# A nanobody against an Enterococcus phosphoesterase

The starting design is a 118-residue nanobody (VHH) that sits against strands, a helix and nearby loops of a phosphoesterase from Enterococcus.

Target sequence: MKALIVSDSHGATEELQLLRQRYEGIVDVMLHCGDSELPEDHPALQGFQVVNGNRDLYGSTFQEEYLNEIKGTTIYMVHGHWHGIKYSFKKVANRAKELNATIVCFGHSHVREASMVDQVLCINPGSFRFPKRYLEKSYVILTCDEHTNIVRFYDEKHKEINKFEISK

Starting nanobody: QVQLVESGGGLVQAGGSLRLSCVVSGSTYNVLISGWYRQAPGKQRELVAAITSGGSTRYVDSVKGRFTISKDNAKKTVYLQMNSLKPEDTADYFCNLVLQSRRLEVVWGQGTQVTVSS

Structure prediction before any mutation:
């Protein structure tokens, strides 16, 4: 399974549309962890599974949580603004375990990170527009095979900037 | 309001079989996943089996080849066929549903006890 994961694009419309075009047909799923600040039917979001963030328009119809199984991997996605993710990933990891997911993706903090918490792979792709702590705007390509999960962070120029690899 | 009622538990000898049923009542919308979990005394609740709306199944390693999860949408029932039962399968068995609205709702049943003796 291969997934594109992006978050907190905050109206970076053209950049998001180019990102979609680059990976559409290459990855199994395209995930946006919220704060796109775009309407639900916007062309740049076409093909993405999108969750609601705290900066998205009041009254939007984005789902608050996303869950799916893709090629044997169950992924949970939420923006994280109600889950204290700036302090701990335990709440989102516990929610993922409740939902029988081994991977959780979220955003909100604009700080890219990948780590294992309570046997759940926790992924924040960072912000595609307004990164915090680090200088790079970023997104993730997640690769899951039978033995390994690999989280690759890329900058907006599509250069790999970091990698997190963990055995299953 | 959605309610789940498990049945089919009981006492069985090692090597025997049981079929658990989880009957769903109330209004259901977008059921994404149905699951069976178990909890032995003093242990944490663990996944046993799950089935997605599309029919994909997942099992914990210790039950693969012995247990089968299935569903009957017309009867609003989720089943767990348990074959070749072992004493370590002794636990309270719970079904759940994961429902999609704007949020994911998890609904649990009350549980049914399975005891496997040798």
């Amino acid at each position: 399974m291969k997934a594109l994961i992006v978050s907190d694009s905050h109206g970076a419309t053209e950049e998001l549309q180019l990102l979609r075009q680059r990976y559409e047909g290459i990855v199994d799923v395209m995930l946006h962890c919220g704060d796109s600040e775009l309407p639900e039917d916007h062309p740049a979001l076409q093909g993405f599974q999108v969750v609601n963030g705290n900066r998205d328009l009041y009254g939007s119809t984005f789902q608050e949580e996303y869950l799916n199984e893709i090629k044997g991997t169950t992924i949970y996605m939420v923006h994280g603004h109600w889950h204290g993710i700036k302090y701990s990933f335990k709440k989102v990891a516990n929610r993922a375990k409740e939902l029988n997911a081994t991977i959780v993706c979220f955003g909100h903090s604009h700080v890219r990170e990948a780590s294992m918490v309570d046997q759940v792979l926790c992924i924040n792709p960072g912000s595609f527009r307004f990164p915090k702590r680090y200088l790079e705007k970023s997104y993730v390509i997640l690769t899951c095979d039978e033995h390994t999960n690999i989280v690759r962070f890329y900058d907006e120029k599509h250069k790999e900037i970091n990698k997190f690899e963990i055995s299953k | 309001q959605v309610q789940l009622v498990e049945s089919g538990g009981g006492l069985v000898q090692a090597g025997g079989s049981l079929r658990l049923s989880c009957v769903v009542s109330g209004s259901t919308y977008n059921v994404l996943i149905s699951g069976w979990y178990r909890q032995a005394p003093g242990k944490q609740r663990e996944l046993v089996a799950a089935i997605t709306s599309g029919g994909s199944t997942r099992y914990v390693d210790s039950v693969k080849g012995r247990f089968t999860i299935s569903k009957d949408n017309a009867k609003k029932t989720v089943y767990l066929q348990m074959n070749s039962l072992k004493p370590e399968d002794t636990a309270d068995y719970f079904c759940n549903l994961v429902l999609q609205s704007r949020r994911l709702e998890v609904v649990w049943g009350q549980g049914t006890q399975v005891t496997v003796s040798s």

All structures and outcomes here are predictions from a model, and none has been checked by experiment. Residues are numbered sequentially along each chain, without an antibody numbering scheme.

CDR3 supplies most of the initial interface. Its Leu104 lies among target Glu65, Leu67, Tyr76 and Leu99, with backbone hydrogen bonds to Glu65 and Arg95. Binder Arg102 reaches along the target from Ser60 to Glu65, Arg103 leans on target Glu64, and Val98 meets target Leu99. Elsewhere, binder Ile33 touches target Leu67, Leu47 rests against target Asn100, and Arg58 hydrogen-bonds to target Thr74 and the Asn100 backbone. Each mutant is made from, and compared with, the best design so far, called the incumbent.

## Around target Leu67, Leu99 and Asn100

The first mutant carries Val98Ile in CDR3, and it outperforms the starting design in silico. Valine touches only target Leu99, whereas isoleucine also reaches Leu67. The extra carbon probably covers more of this hydrophobic patch. This mutant becomes the incumbent.

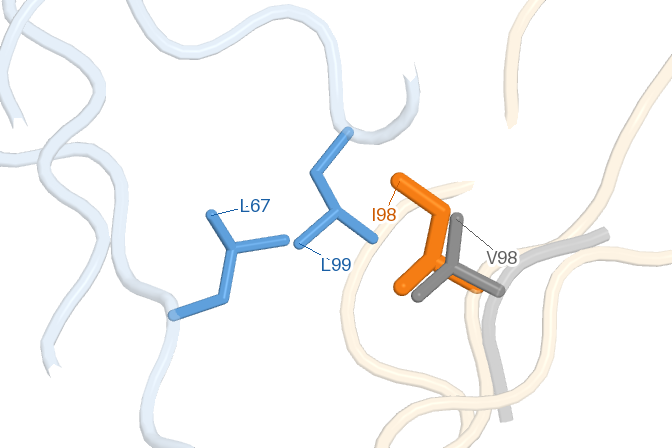
Val98Ile beside target Leu67 and Leu99, with the old side chain gray, the new one orange and target residues blue. The close-ups each come from a single predicted structure, whose polar contacts are dashed; only those that persist from model to model count as bonds in the text.

With Ile33Ser in CDR1 and Ala50Val in CDR2, the modelled interface improves. Ser33 gives up the contact with target Leu67, but neighbouring binder Leu32 takes it over. Val50 just grazes target Asn100, where alanine made no lasting contact. Neither replacement can be credited alone, and both are kept.

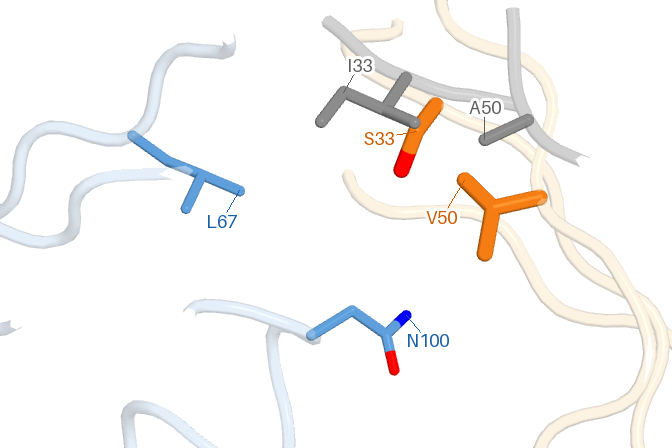
Ile33Ser and Ala50Val with target Leu67 and Asn100.

## CDR3 and the target stretch around Glu64

Arg102Lys leaves predicted affinity essentially unchanged. Arginine hydrogen-bonds to the backbones of target Ser60 and Phe62, lies against Thr61 and forms a salt bridge with Glu64, while its main chain pairs with those of Glu64 and Glu65. Lysine retains only the Ser60 bond and the main-chain pairing, which suggests that the other contacts are dispensable. The incumbent keeps arginine.

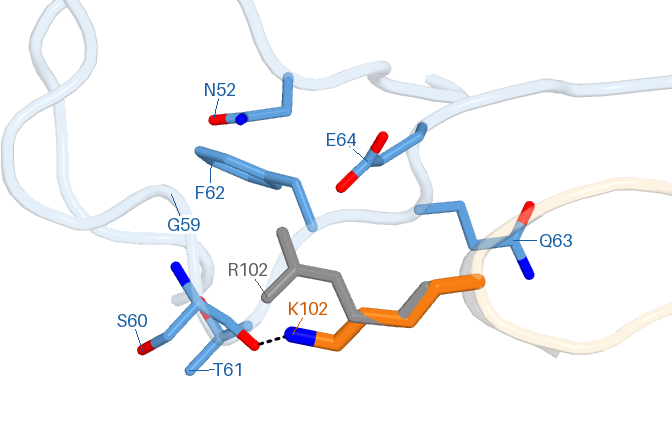
Arg102Lys with target Asn52 and the stretch from Gly59 to Glu64.

The Gln100Arg mutant underperforms in silico. The incumbent's glutamine hydrogen-bonds to the backbone of target Glu65, while arginine finds no stable partner in this pose. Binder Val50 settles against target Asn100, apparently without making up the loss, and the replacement is dropped.

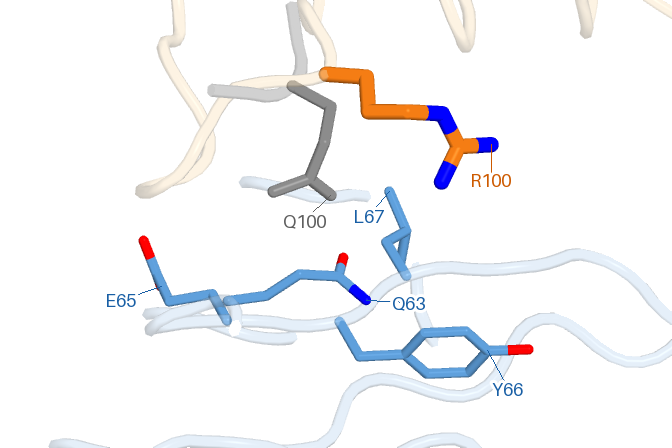
Gln100Arg with target Gln63, Glu65, Tyr66 and Leu67.

With Arg102Asn, predicted affinity falls sharply. Of arginine's contacts, only the main-chain bond to target Glu64 survives. Asparagine is neutral and probably too short to reach the target Ser60 backbone as arginine and lysine do. The incumbent stands.

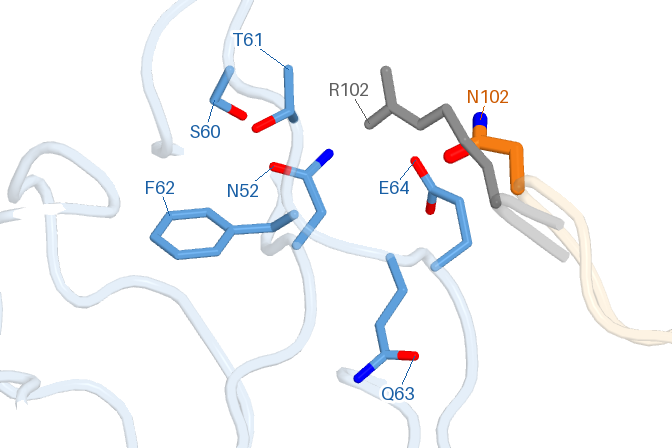
Arg102Asn with target Asn52 and Ser60 through Glu64.

Pairing Gln100Arg with Arg103Ser gives what is expected to be a much weaker binder, so neither is kept. Arg100 loses the bond to target Glu65 and only brushes Gln63 and Leu67. Ser103 skims target Glu64 and Glu65, where arginine lay against Glu64, and binder Val50 again meets target Asn100. Since the drop exceeds that of Gln100Arg alone, a long, positive side chain beside these glutamates seems useful, at least in this background.

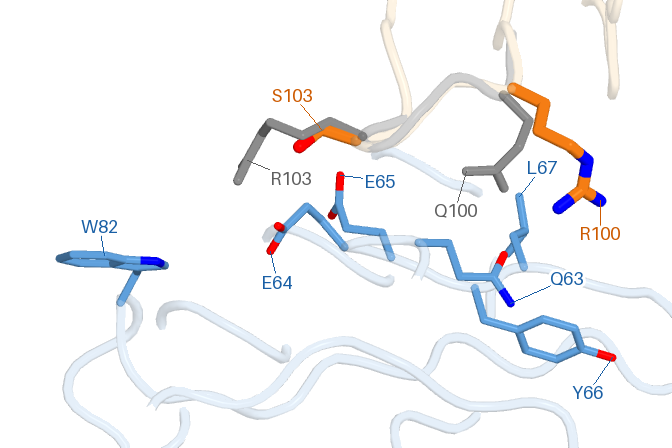
Gln100Arg and Arg103Ser with target Gln63 through Leu67 and Trp82.

Under Arg102Phe, the modelled interface deteriorates markedly. Like asparagine, phenylalanine keeps only the main-chain bond to target Glu64. Bulk appears to be no substitute for a flexible, positive side chain that can donate hydrogen bonds to backbone carbonyls. Arg102 stays.

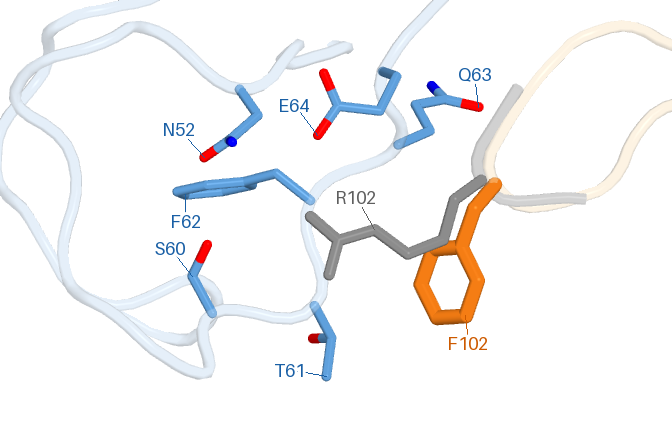
Arg102Phe with target Asn52 and Ser60 through Glu64.

Arg102His together with Leu104Ile lowers predicted affinity, and the incumbent is retained. Histidine also holds only the main-chain bond to target Glu64. Ile104 preserves leucine's contacts and adds target Tyr66, but binder Ile98 loses touch with target Leu67. The losses at position 102 are a plausible cause, though the two replacements are not separated.

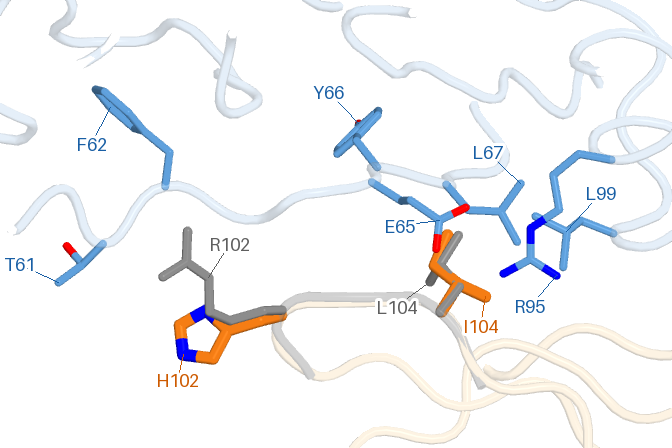
Arg102His and Leu104Ile with target residues including Phe62, Glu65, Tyr66, Leu67 and Leu99.

The mutant with Gln100Leu and Arg103Asp underperforms severely in silico and is set aside. It cannot be placed reliably on the target, so its contacts are unknown. Leucine cannot make glutamine's side-chain bond to target Glu65, and aspartate would bring negative charge near target Glu64; either might contribute.

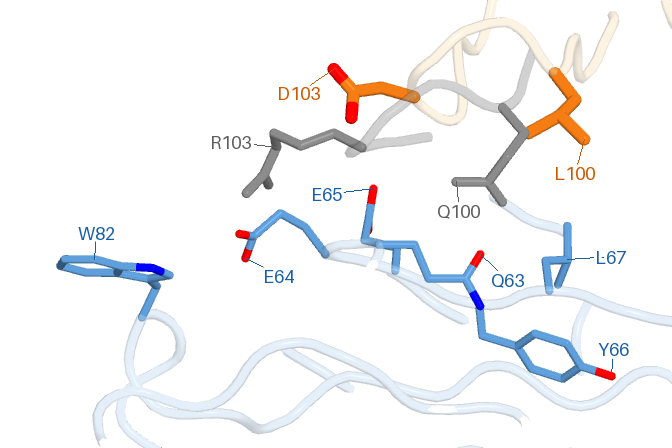
Gln100Leu and Arg103Asp with target Gln63 through Leu67 and Trp82.

When Arg58Tyr in CDR2 accompanies Arg102Leu, predicted affinity falls steeply. Tyr58 trades a hydrogen bond to the target Asn100 backbone for contact with target Thr102, and binder Leu102 has no lasting partner. The pose shifts: binder Ser33 and Val50 engage target Asn100, and Tyr37 bonds to the target Lys97 backbone. Meanwhile binder Leu47, Ile98 and Gln100 let go of target Asn100, Leu67 and Glu65, respectively. The losses seem to outweigh the gains, and neither replacement is kept.

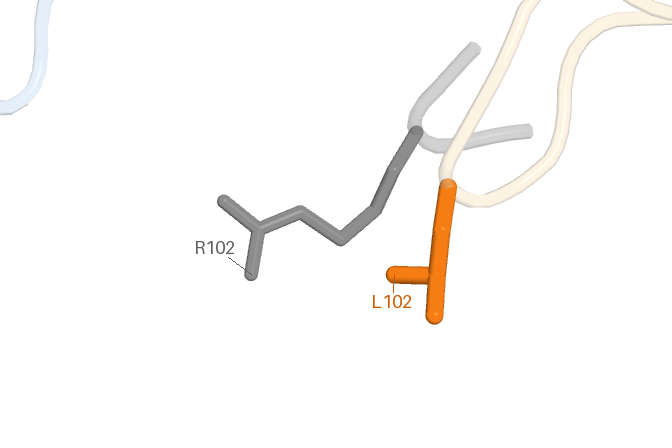
Arg102Leu with the old binder laid onto the new pose and no target residue close enough to draw.

## The hydrophobic patch under CDR3

Ile98Leu with Leu104Phe is expected to give a far weaker binder and is discarded. In the incumbent, both positions touch target Leu67 and Leu99; the mutant has no dependable pose to inspect. Both replacements remain hydrophobic, so altered branching or the larger ring may fit this patch poorly.

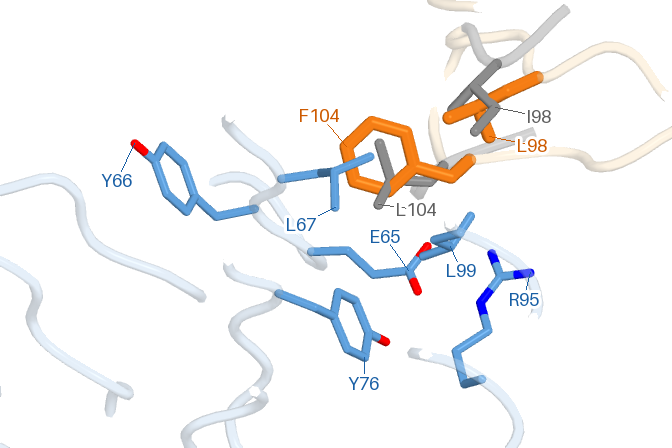
Ile98Leu and Leu104Phe with target residues including Leu67, Tyr76, Arg95 and Leu99.

With Ile98Trp and Arg102Lys, the modelled interface deteriorates greatly, leaving the incumbent in place. Again the binder's position is too uncertain to assign contacts. Because Arg102Lys alone is tolerated, tryptophan is the likelier cause, perhaps being too large for the space beside target Leu67 and Leu99.

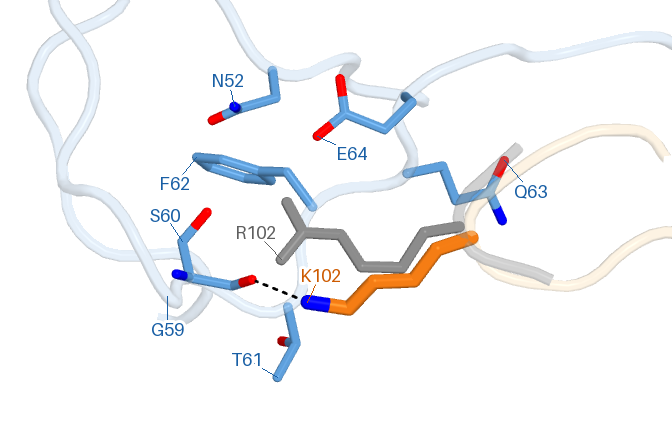
Arg102Lys with target Asn52 and Gly59 through Glu64.

## The target strand from Leu67 to Glu69

Leu32Asn in CDR1 raises predicted affinity. Asparagine stays against target Leu67, as leucine did, and adds a hydrogen bond to its backbone. Satisfying an accessible polar group on the strand may explain the gain. This mutant is the new incumbent.

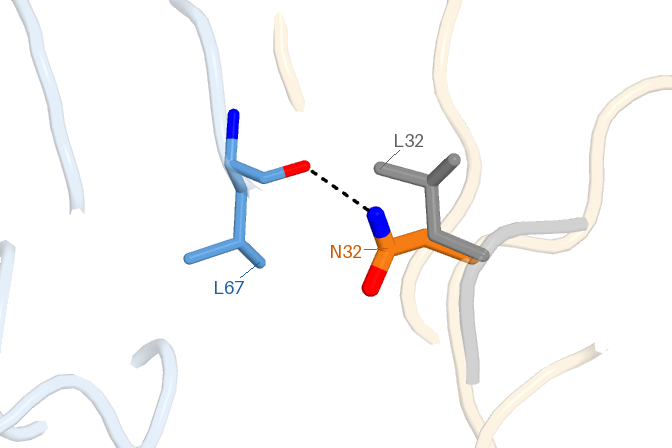
Leu32Asn with target Leu67.

The next mutant combines Asn32Phe with the reversion Ile98Val, and it outperforms the incumbent in silico. Phe32 forfeits the backbone bond but spreads across target Leu67, Asn68, Glu69 and Thr74, while Val98 touches only target Leu99. The pose shifts, bringing hydrogen bonds from binder Ser33 to target Asn100, Tyr37 to the target Lys97 backbone, and Thr52 to target Glu69. Binder Leu47 leaves target Asn100, and binder Gln100 and Arg102 lose their bonds to target Glu65 and Ser60, respectively. The ring's broad footprint may favor this new seating, but the gain belongs to the pair, and both carry forward.

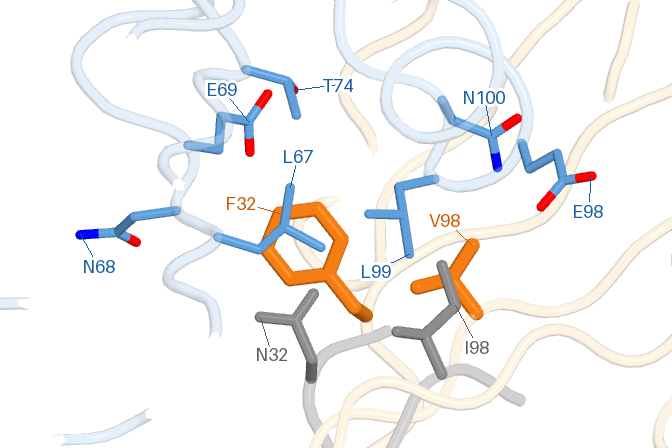
Asn32Phe and Ile98Val with target Leu67 through Glu69, Thr74 and Glu98 through Asn100.

With Gly54Ser in CDR2 and Gln100Arg, the modelled interface improves, and both join the incumbent. Ser54 hydrogen-bonds to target Glu69, where glycine had no regular contact. In the shifted pose, binder Gln100 bonds to the target Leu67 backbone; arginine keeps that bond and adds one to Asn68. Gln100Arg lowered predicted affinity in the earlier pose, so its value may depend on having a partner within reach, although its share here cannot be separated from serine's.

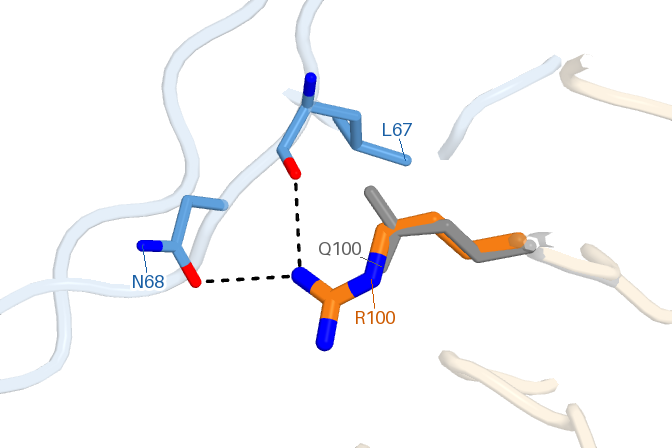
Gln100Arg with target Leu67 and Asn68.

Phe32Ile plus Val98Ala makes predicted affinity fall sharply. Ile32 retains target Leu67 but loses Asn68, Glu69 and Thr74. Ala98 still touches target Leu99, while binder Arg100 loses its bond to target Asn68. Shrinking both side chains probably leaves this surface less well covered, and neither replacement is adopted.

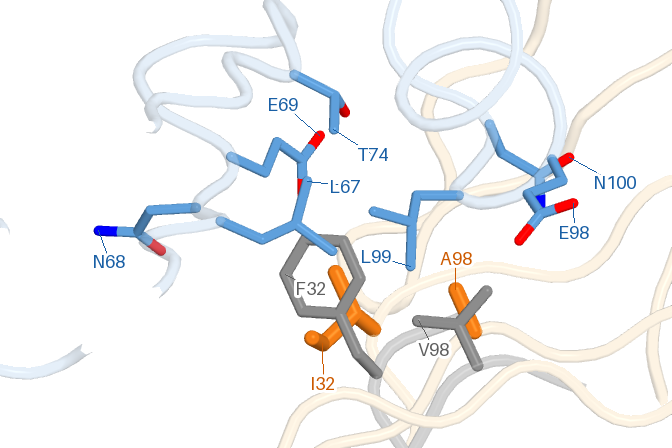
Phe32Ile and Val98Ala with target Leu67 through Glu69, Thr74 and Glu98 through Asn100.

## The interface as a whole

The best design carries Leu32Phe, Ile33Ser, Ala50Val, Gly54Ser and Gln100Arg, with position 98 back at valine. It is expected to be a much stronger binder than the starting design, and its interface is predicted with confidence.

Final sequence: QVQLVESGGGLVQAGGSLRLSCVVSGSTYNVFSSGWYRQAPGKQRELVAVITSSGSTRYVDSVKGRFTISKDNAKKTVYLQMNSLKPEDTADYFCNLVLRSRRLEVVWGQGTQVTVSS

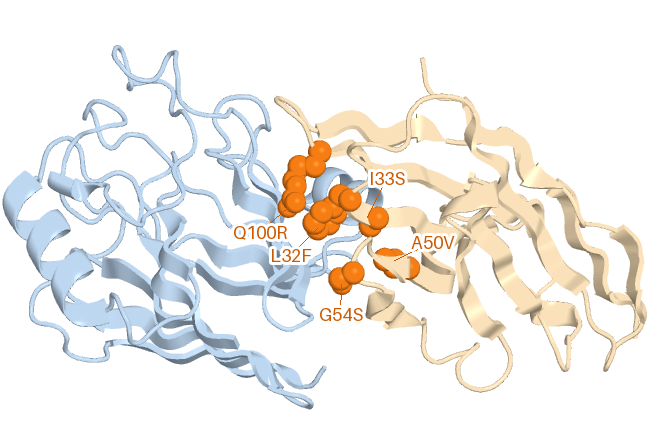
The final complex, with the target pale blue, the binder pale orange and side chains that differ from the start as orange spheres.

The predictions favor a binder that covers target Leu67 and Leu99 with well-fitted hydrophobic side chains: an aromatic ring at binder position 32, a modest branched residue at 98, and leucine at 104. Binder Val106 and Trp108 extend this cover over target Glu98.

Around that core, they favor hydrogen-bonding groups. The small hydroxyl residues Thr52, Ser54 and Ser56 of the binder surround target Glu69. Binder Ser33, Tyr37, Arg58 and Asn96 bond to target Asn100, with Val50 alongside, and binder Arg100 reaches target Asn68 and the Leu67 backbone. A long, positive residue at binder position 102 matters in the earlier pose, although Arg102 is not among the final design's main contacts.

The changes to avoid, on these predictions, are tryptophan at 98, leucine at 98 combined with phenylalanine at 104, and shrinking 32 and 98 together. In the earlier pose, every mutant that gives up the long, positive side chain at 102 or 103 also underperforms in silico.